Substitutions in a nanobody against a Sel1 repeat-containing protein

The target is a Sel1 repeat-containing protein from Chromatiales, possibly a single domain of it: MDLTHWADIGEPMAQGELGLMLLQAGQPERAIHWLEQAAKREDPDAMHWLGRCYICGEGVEADESLGLSWITRAAARGHLISQRQVAELGV

The starting binder is a nanobody, numbered sequentially along its chain: QVQLVQSGGGLVQAGGSLRLSCAASVRISSRSKMGWYRQAPGKQRELVADIISEVLIDYADSGKGRFTISRDNAKNTVYLQMNRLKPEDTAVYYCHAFIKGRPNGNAWGQGTQVTVSS

This is the structural model for those sequences.
């Protein structure tokens, strides 16, 4: 399966996966492109990783409130790690 | 310029444990990210774990439930406790830090070999 092909035609899970791969390869500016597309389609993993990028300013100008908003939205979509993090921040 | 000094690693039998350490040469502010990546022969580098704060910690699936990342802010040090090691955990492990607000905010350690034998 060609992950880039599926991301190019707009499959949100593939876009999120490509974004994460680019983060791991040290290319965060390119990763943001794919993570934002997948997050707009409400892919929970992409929402989570995009949120973390905004919190620390990786690949994008830092915006901590926007980043936390993305993580909260990922939690609302069932993202388990985000749910734990939101709960711990709330307590 | 931030330097990351790694320690730990080596050869261990399957089922064993290792603790990796990585100290930054300067104080890294809150919300700067620290983490661990690994690269096995013939594979791309992959995230193992990262930490922004004691709440914002993420683990890759490959080590989930077996690996624990922690951070000592007073020592500017991040740790990776690796338990129940498997031969597939064999890789070079790299420490990473992303320092908020700088154009060249990425810093990488030189890597340490972890070899898990049966």
């Amino acid at each position: 399966m060609d992950l880039t092909h599926w991301a190019d035609i707009g499959e949100p899970m593939a876009q999120g996966e490509l974004g994460l791969m680019l983060l791991q390869a040290g290319q965060p500016e390119r990763a943001i492109h794919w993570l934002e597309q997948a997050a707009k389609r409400e892919d929970p993993d992409a929402m989570h990783w995009l949120g973390r990028c905004y919190i620390c300013g990786e690949g994008v100008e830092a915006d901590e409130s926007l980043g936390l908003s993305w993580i909260t939205r990922a939690a609302a979509r069932g993202h388990l790690i985000s749910q734990r993090q939101v709960a711990e921040l709330g307590v | 310029q931030v330097q990351l000094v790694q320690s730990g690693g080596g050869l261990v039998q399957a089922g064993g444990s290792l603790r990796l350490s990585c100290a930054a040469s300067v104080r890294i502010s809150s919300r700067s990210k620290m983490g661990w990546y690994r690269q096995a022969p013939g594979k791309q580098r992959e995230l193992v774990a990262d930490i922004i704060s004691e709440v914002l910690i993420d683990y890759a699936d490959s080590g989930k439930g077996r690996f624990t990342i922690s951070r000592d802010n007073a020592k500017n040090t991040v740790y990776l406790q690796m338990n129940r090691l498997k031969p597939e955990d064999t890789a070079v492990y790299y420490c990473h830090a992303f320092i908020k607000g700088r154009p060249n905010g990425n810093a990488w350690g030189q890597g340490t070999q972890v070899t898990v034998s049966s």

All structures and binding outcomes here are computational predictions, and none comes from an experiment.

How does the Asp50Ser variant bind compared with the starting design? Prediction: it binds more weakly. Asp50, in the binder's CDR2 loop, forms a salt bridge with target Arg52. Serine is shorter and uncharged, and with it no reliable binding pose emerges, which suggests that the bridge helps seat the loop.

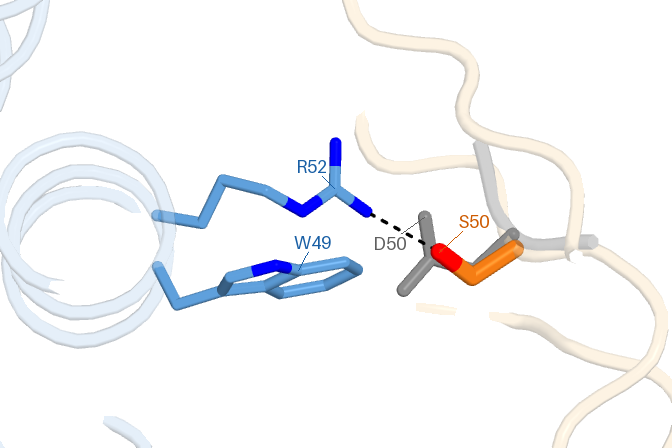
Asp50Ser, with the old side chain in gray, the new one in orange and target Trp49 and Arg52 in blue. Throughout, dashed lines are the polar contacts of just the one model drawn; some don't hold up in repeat predictions, and the text doesn't count them.

Can you tell me whether Ile57Ala improves affinity? Prediction: yes, affinity improves. This CDR2 residue hydrogen-bonds to target Gln85 through its backbone, which alanine does equally well. Binder Tyr37 and Val55 lose their packing on target Gln24 and Gln85, respectively, so the contacts do not explain the gain. Ala57 is carried forward.

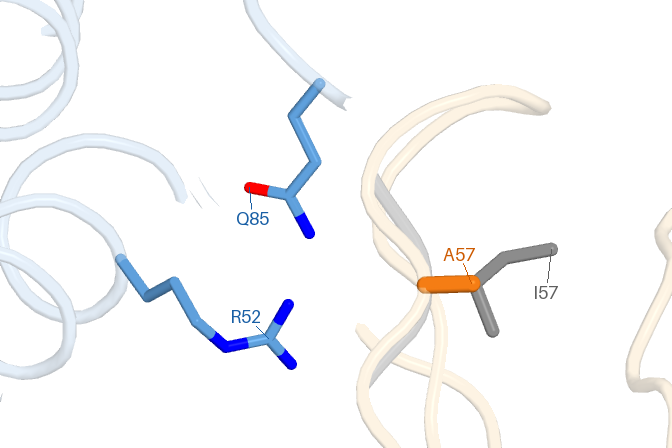
Ile57Ala beside target Arg52 and Gln85.

So if we introduce Asp58Gly, does binding go down? Prediction: yes, it drops. Asp58 in CDR2 hydrogen-bonds to target His48 and Gln85, forms a salt bridge with Arg52, and packs against His48, Trp49 and Arg52. Glycine only grazes those last three, probably leaving this patch unfilled.

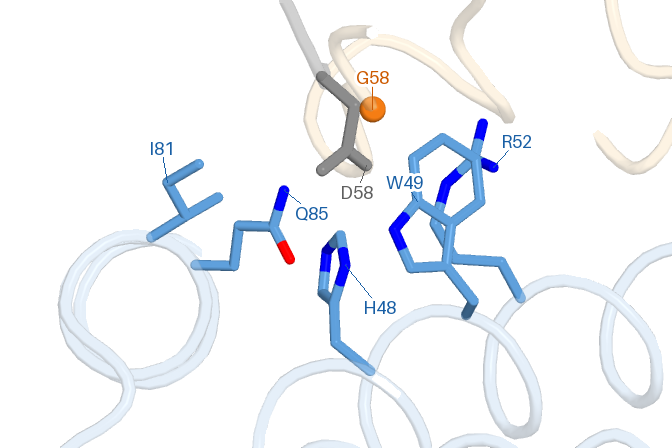
Asp58Gly among target His48, Trp49, Arg52 and Gln85.

How does Leu56Thr + Ala57Met compare with the best design so far? Prediction: it binds much more weakly. Binder Leu56 lies against target Gln85 and Leu89, and its backbone bonds to Arg52, while the backbone of binder Ala57 bonds to Gln85. The variant has no convincing pose. Threonine may cover too little surface, or methionine may crowd the loop, but we cannot separate the two.

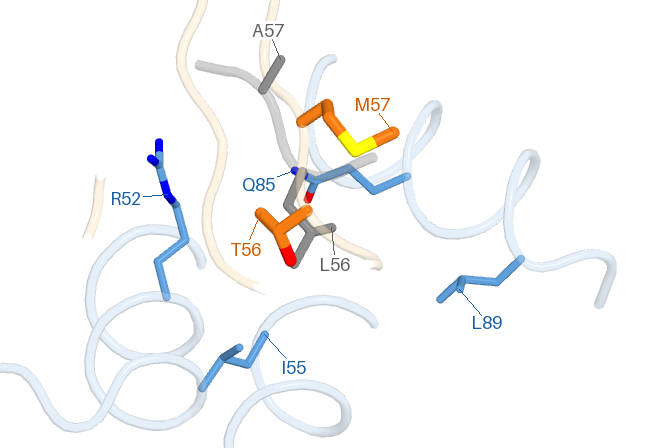
Leu56Thr + Ala57Met near target Arg52, Ile55, Gln85 and Leu89.

Would Asp58Asn improve affinity? Prediction: no, affinity is about steady. Asparagine gives up aspartate's salt bridge and hydrogen bonds and keeps only the packing on target Trp49, while binder Val55 regains contact with target Gln85. Set beside the glycine result, this suggests that having a side chain of this size matters more than its charge. We keep Asp58.

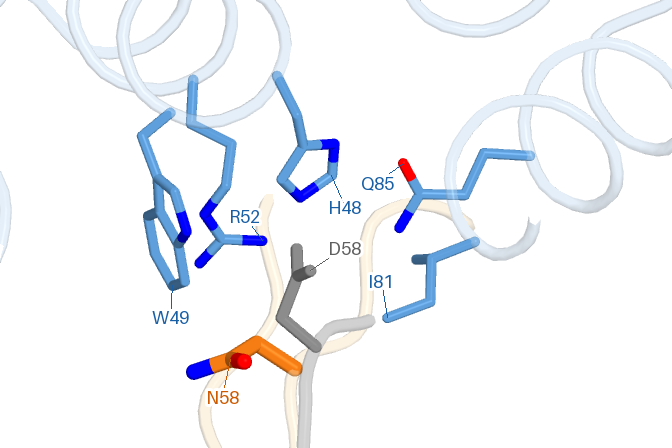
Asp58Asn among target His48, Trp49, Arg52 and Gln85.

If we introduce Ala57Pro, does binding go down? Prediction: yes, it drops sharply. Binder Ala57 makes the backbone hydrogen bond to target Gln85, and with proline the complex cannot be modelled with confidence. Proline has no amide hydrogen and restricts the backbone, and either could disrupt a contact made by the main chain.

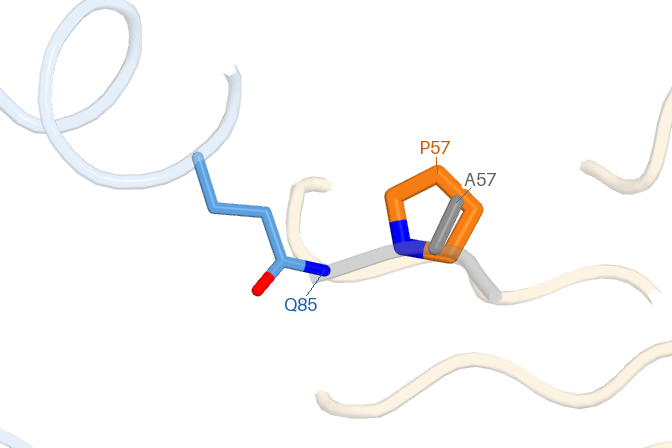
Ala57Pro next to target Gln85.

How does the Asp50Thr variant bind relative to the best design so far? Prediction: it binds more weakly. Threonine still reaches target Arg52, but a hydrogen bond replaces the salt bridge. Both hydroxyl side chains fall short here, so this position appears to need the negative charge.

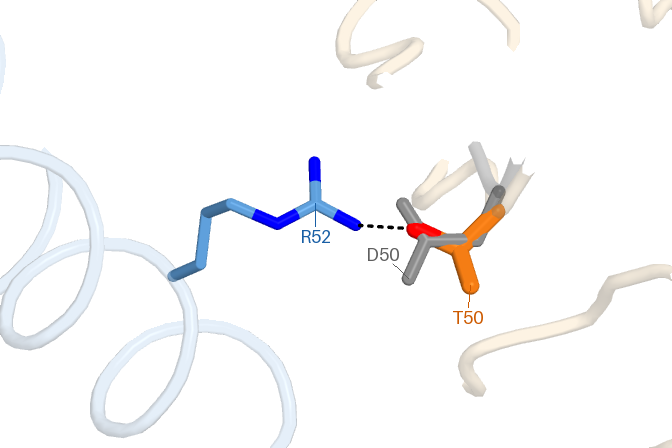
Asp50Thr facing target Arg52.

Can you say whether Lys33Tyr improves affinity? Prediction: no, affinity falls steeply. Lys33, in the binder's CDR1, pairs with the negative charge of target Glu58. Tyrosine puts a bulky neutral ring in its place, and no dependable pose is found. The lost charge, the added bulk or both may be responsible.

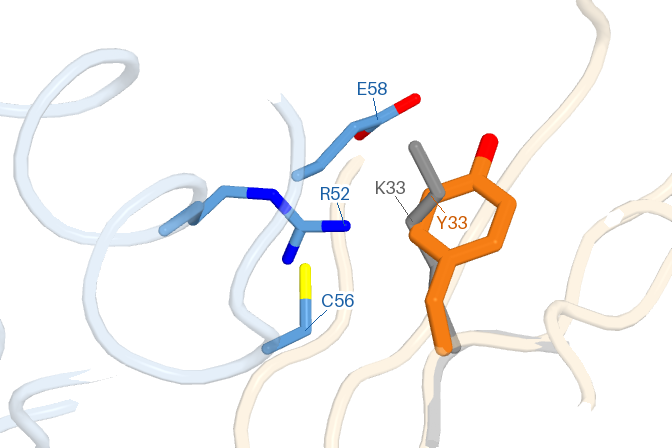
Lys33Tyr, with the variant laid onto the earlier design's pose, near target Arg52, Cys56 and Glu58.

So if we introduce Arg102Val + Asn106Tyr, does binding go down? Prediction: no, it goes up. Neither original CDR3 residue touches the target consistently, and nor does Val102. Tyr106, however, lies against target Gly26, Pro28 and Glu58 and hydrogen-bonds to Glu58, while binder Lys100 loses its packing on target Ala62. The tyrosine is a plausible source of the gain, though the substitutions are not tested apart. Both are carried forward.

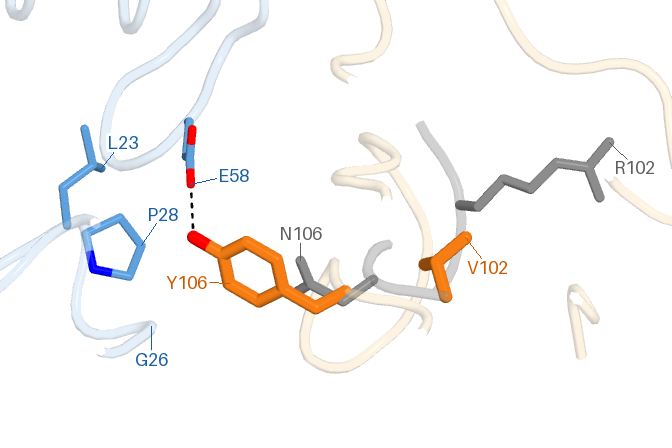
Arg102Val + Asn106Tyr, with target Leu23, Gly26, Pro28 and Glu58.

How does Tyr106Phe compare with this new best design? Prediction: it binds far more weakly. Phenylalanine lacks only the hydroxyl, yet both the hydrogen bond and the packing disappear, leaving a faint touch on target Glu58. The hydroxyl probably holds the ring in place against the target.

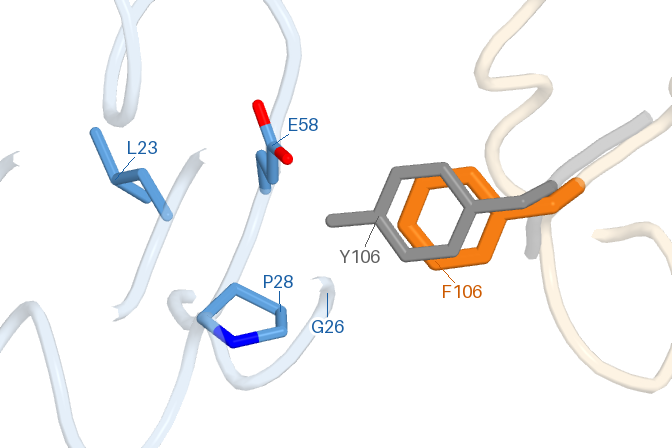
Tyr106Phe near target Gly26, Pro28 and Glu58.

Does Tyr106Trp improve affinity? Prediction: no, affinity drops a long way. Tryptophan keeps no lasting contact with target Gly26, Pro28 or Glu58. It can donate a hydrogen bond, but from a different place on a larger ring system, so the site seems to depend on tyrosine's geometry.

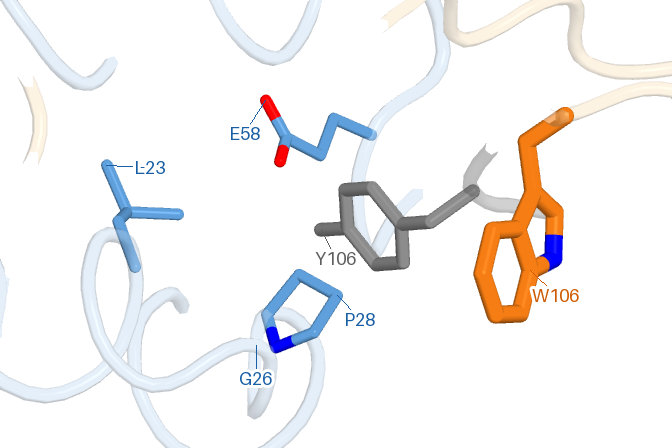
Tyr106Trp near target Gly26, Pro28 and Glu58.

If we introduce Phe98Lys, does binding go down? Prediction: yes, it drops heavily. Phe98 in CDR3 rests on target Cys56, Gly57 and Glu58. Lysine could in principle pair with that glutamate, but the variant yields no trustworthy pose. A flat ring likely covers this stretch better than a flexible, charged chain does.

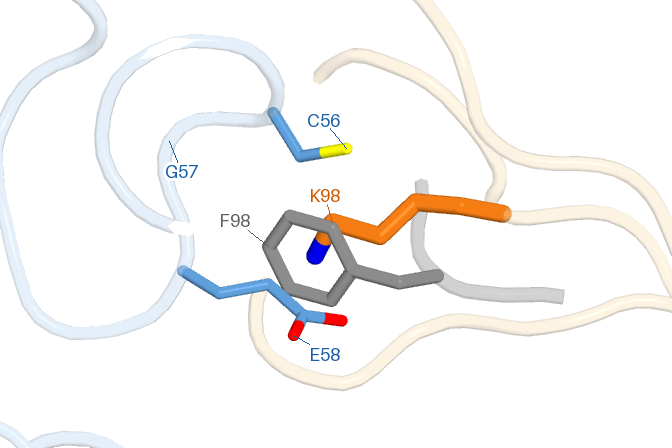
Phe98Lys against target Cys56, Gly57 and Glu58.

How does the Lys100Pro variant bind compared with the best design so far? Prediction: it binds more tightly. By now Lys100 in CDR3 only brushes target Cys56, Gly57, Val60 and Glu61, and proline brushes just Cys56. Binder Arg31 loses its salt bridge to target Glu64, and binder Asp58 its packing on target Trp49. The contacts do not account for the gain, though proline may stiffen the loop in a useful shape. Pro100 is carried forward.

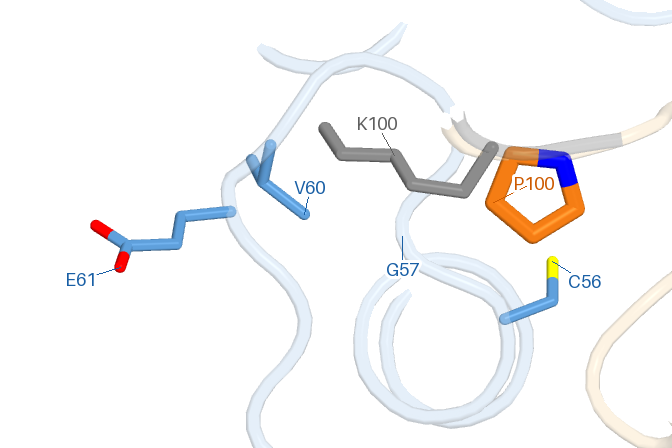
Lys100Pro near target Cys56, Gly57, Val60 and Glu61.

Can you tell me whether Ile52Lys + Tyr106Arg improves affinity? Prediction: no, affinity falls greatly. Ile52 in CDR2 packs against target Arg52 and Cys56, and binder Tyr106 holds the Gly26, Pro28 and Glu58 patch. With both replaced, no reliable pose remains. Lysine may be repelled by target Arg52, and arginine may not reproduce tyrosine's fit, but either could cause the loss.

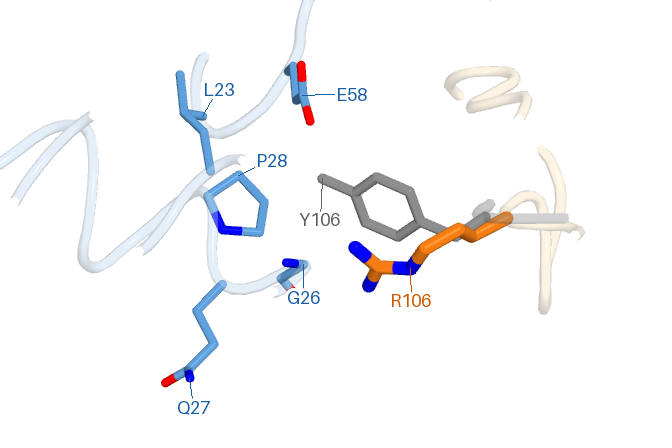
Tyr106Arg, with the variant laid onto the earlier design's pose, near target Gly26, Pro28 and Glu58.

So if we introduce Tyr106Leu, does binding go down? Prediction: yes, by a wide margin. Leucine cannot hydrogen-bond to target Glu58, and tyrosine's packing shrinks to a light touch on Gly26. Binder Leu56 and Asp58 pick up contacts with target Leu89 and Trp49, respectively, without making up the difference. Hydrophobicity alone seems insufficient here.

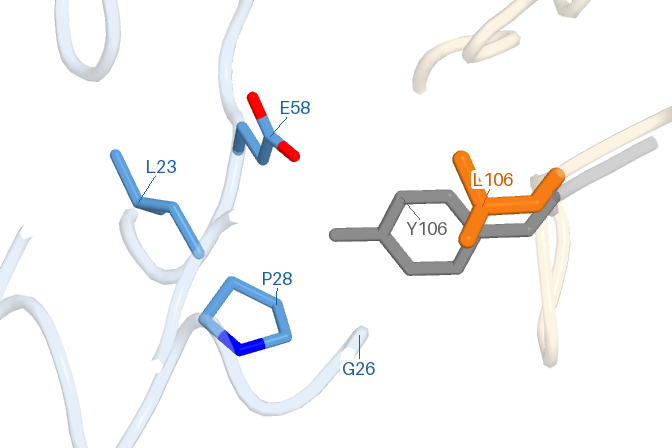
Tyr106Leu near target Gly26, Pro28 and Glu58.

How does Tyr106Lys compare with the best design so far? Prediction: it binds much more weakly. Despite its positive charge, lysine forms no salt bridge with target Glu58 and scarcely reaches Gly26, although binder Asp58 regains its packing on target Trp49. Taken together, the variants at this position point to a need for both the ring and its hydroxyl.

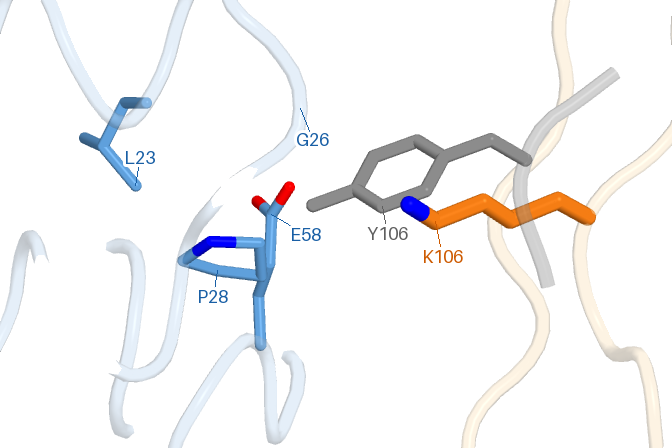
Tyr106Lys near target Gly26, Pro28 and Glu58.

Would Arg31Asn + Lys33Leu improve affinity? Prediction: no, affinity drops severely. In CDR1, Arg31 packs against target Glu64 and Lys33 forms the salt bridge to target Glu58. The pair removes two positive charges facing acidic residues, and the binder no longer settles convincingly on the target. This agrees with Lys33Tyr, but does not tell us how much Arg31 contributes.

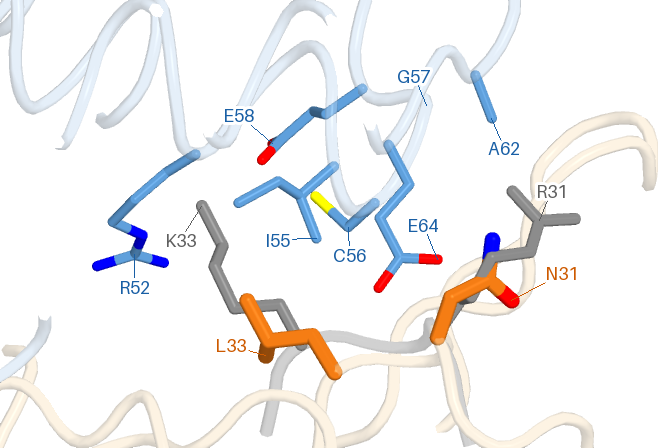
Arg31Asn + Lys33Leu, with target residues including Cys56, Glu58 and Glu64.

If we introduce Ile52Leu + Phe98Met, does binding go down? Prediction: yes, it falls a great deal. Binder Ile52 and Phe98 both press on target Cys56, with Ile52 also on Arg52 and Phe98 on Gly57 and Glu58. The replacements remain hydrophobic, yet give no credible pose. Shape probably matters around Cys56, though we cannot assign the loss to either substitution alone.

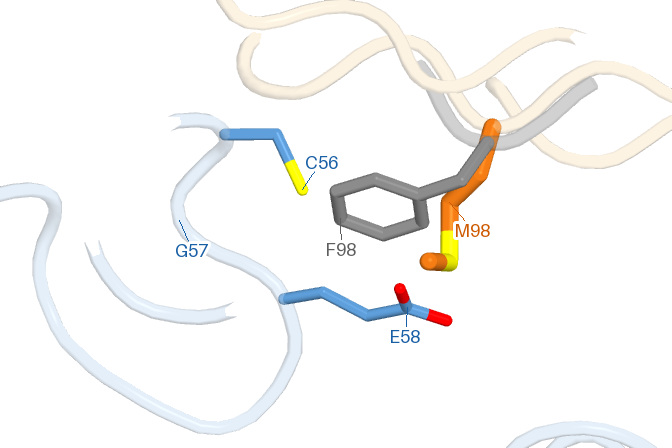
Phe98Met, with the variant laid onto the earlier design's pose, beside target Cys56, Gly57 and Glu58.

How does Asp58Gly bind when made in the current best design? Prediction: it binds far more weakly. The hydrogen bonds to target His48 and Gln85 and the salt bridge to Arg52 vanish, and glycine hardly meets that surface. Binder Arg31 recovers its salt bridge to target Glu64 and binder Val55 its contact with target Gln85, but binder Tyr106 loses its packing on target Pro28 and Glu58. Emptying this position may therefore shift the binder as a whole.

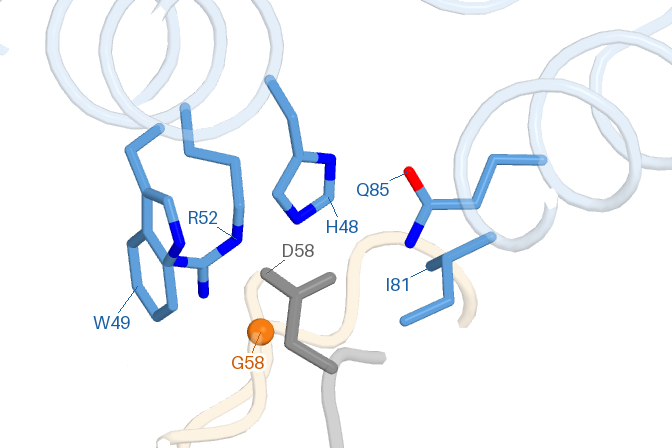
Asp58Gly among target His48, Trp49, Arg52 and Gln85.

The best design overall carries Ile57Ala + Lys100Pro + Arg102Val + Asn106Tyr. It has a confidently modelled interface and is predicted to bind far better than the starting design.

Its sequence is: QVQLVQSGGGLVQAGGSLRLSCAASVRISSRSKMGWYRQAPGKQRELVADIISEVLADYADSGKGRFTISRDNAKNTVYLQMNRLKPEDTAVYYCHAFIPGVPNGYAWGQGTQVTVSS

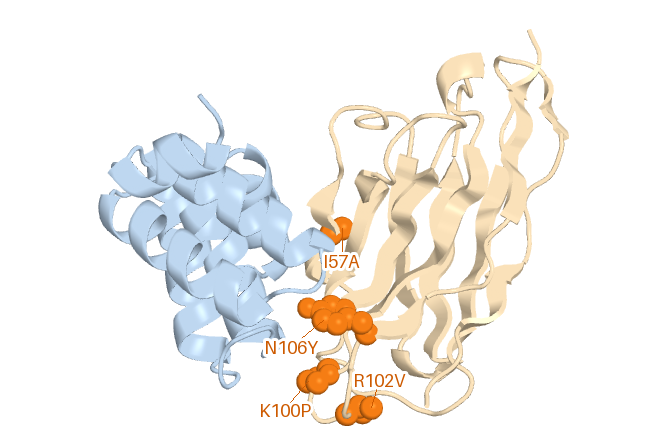
The final complex, with the target in pale blue, the binder in pale orange and the side chains that differ from the start as orange spheres.

What, then, does this target want from a binder? Along its helices, the predictions favor a CDR2 with negatively charged Asp50 facing target Arg52, and aspartate or the similarly sized asparagine at position 58, near target His48 and Trp49. The hydrophobic binder residues Ile52, Val55 and Leu56 cover target Arg52, Ile55, Cys56, Gln85 and Leu89, although none is tested alone. Binder position 57 works through its backbone and does best with a small alanine.

Around the target's Glu58 loop, the predictions favor a positive Lys33, a flat Phe98 and, very specifically, Tyr106, whose ring and hydroxyl engage target Gly26, Pro28 and Glu58. Binder Arg31 rests on target Glu64, and Pro100 helps while making almost no contact.

They argue against proline at binder position 57, glycine at 58, neutral replacements for Asp50 or Lys33, lysine at 98, and every alternative tried for Tyr106. A nearby opposite charge or a similar hydrophobicity does not make a substitution safe, since this surface appears to select for shape as well.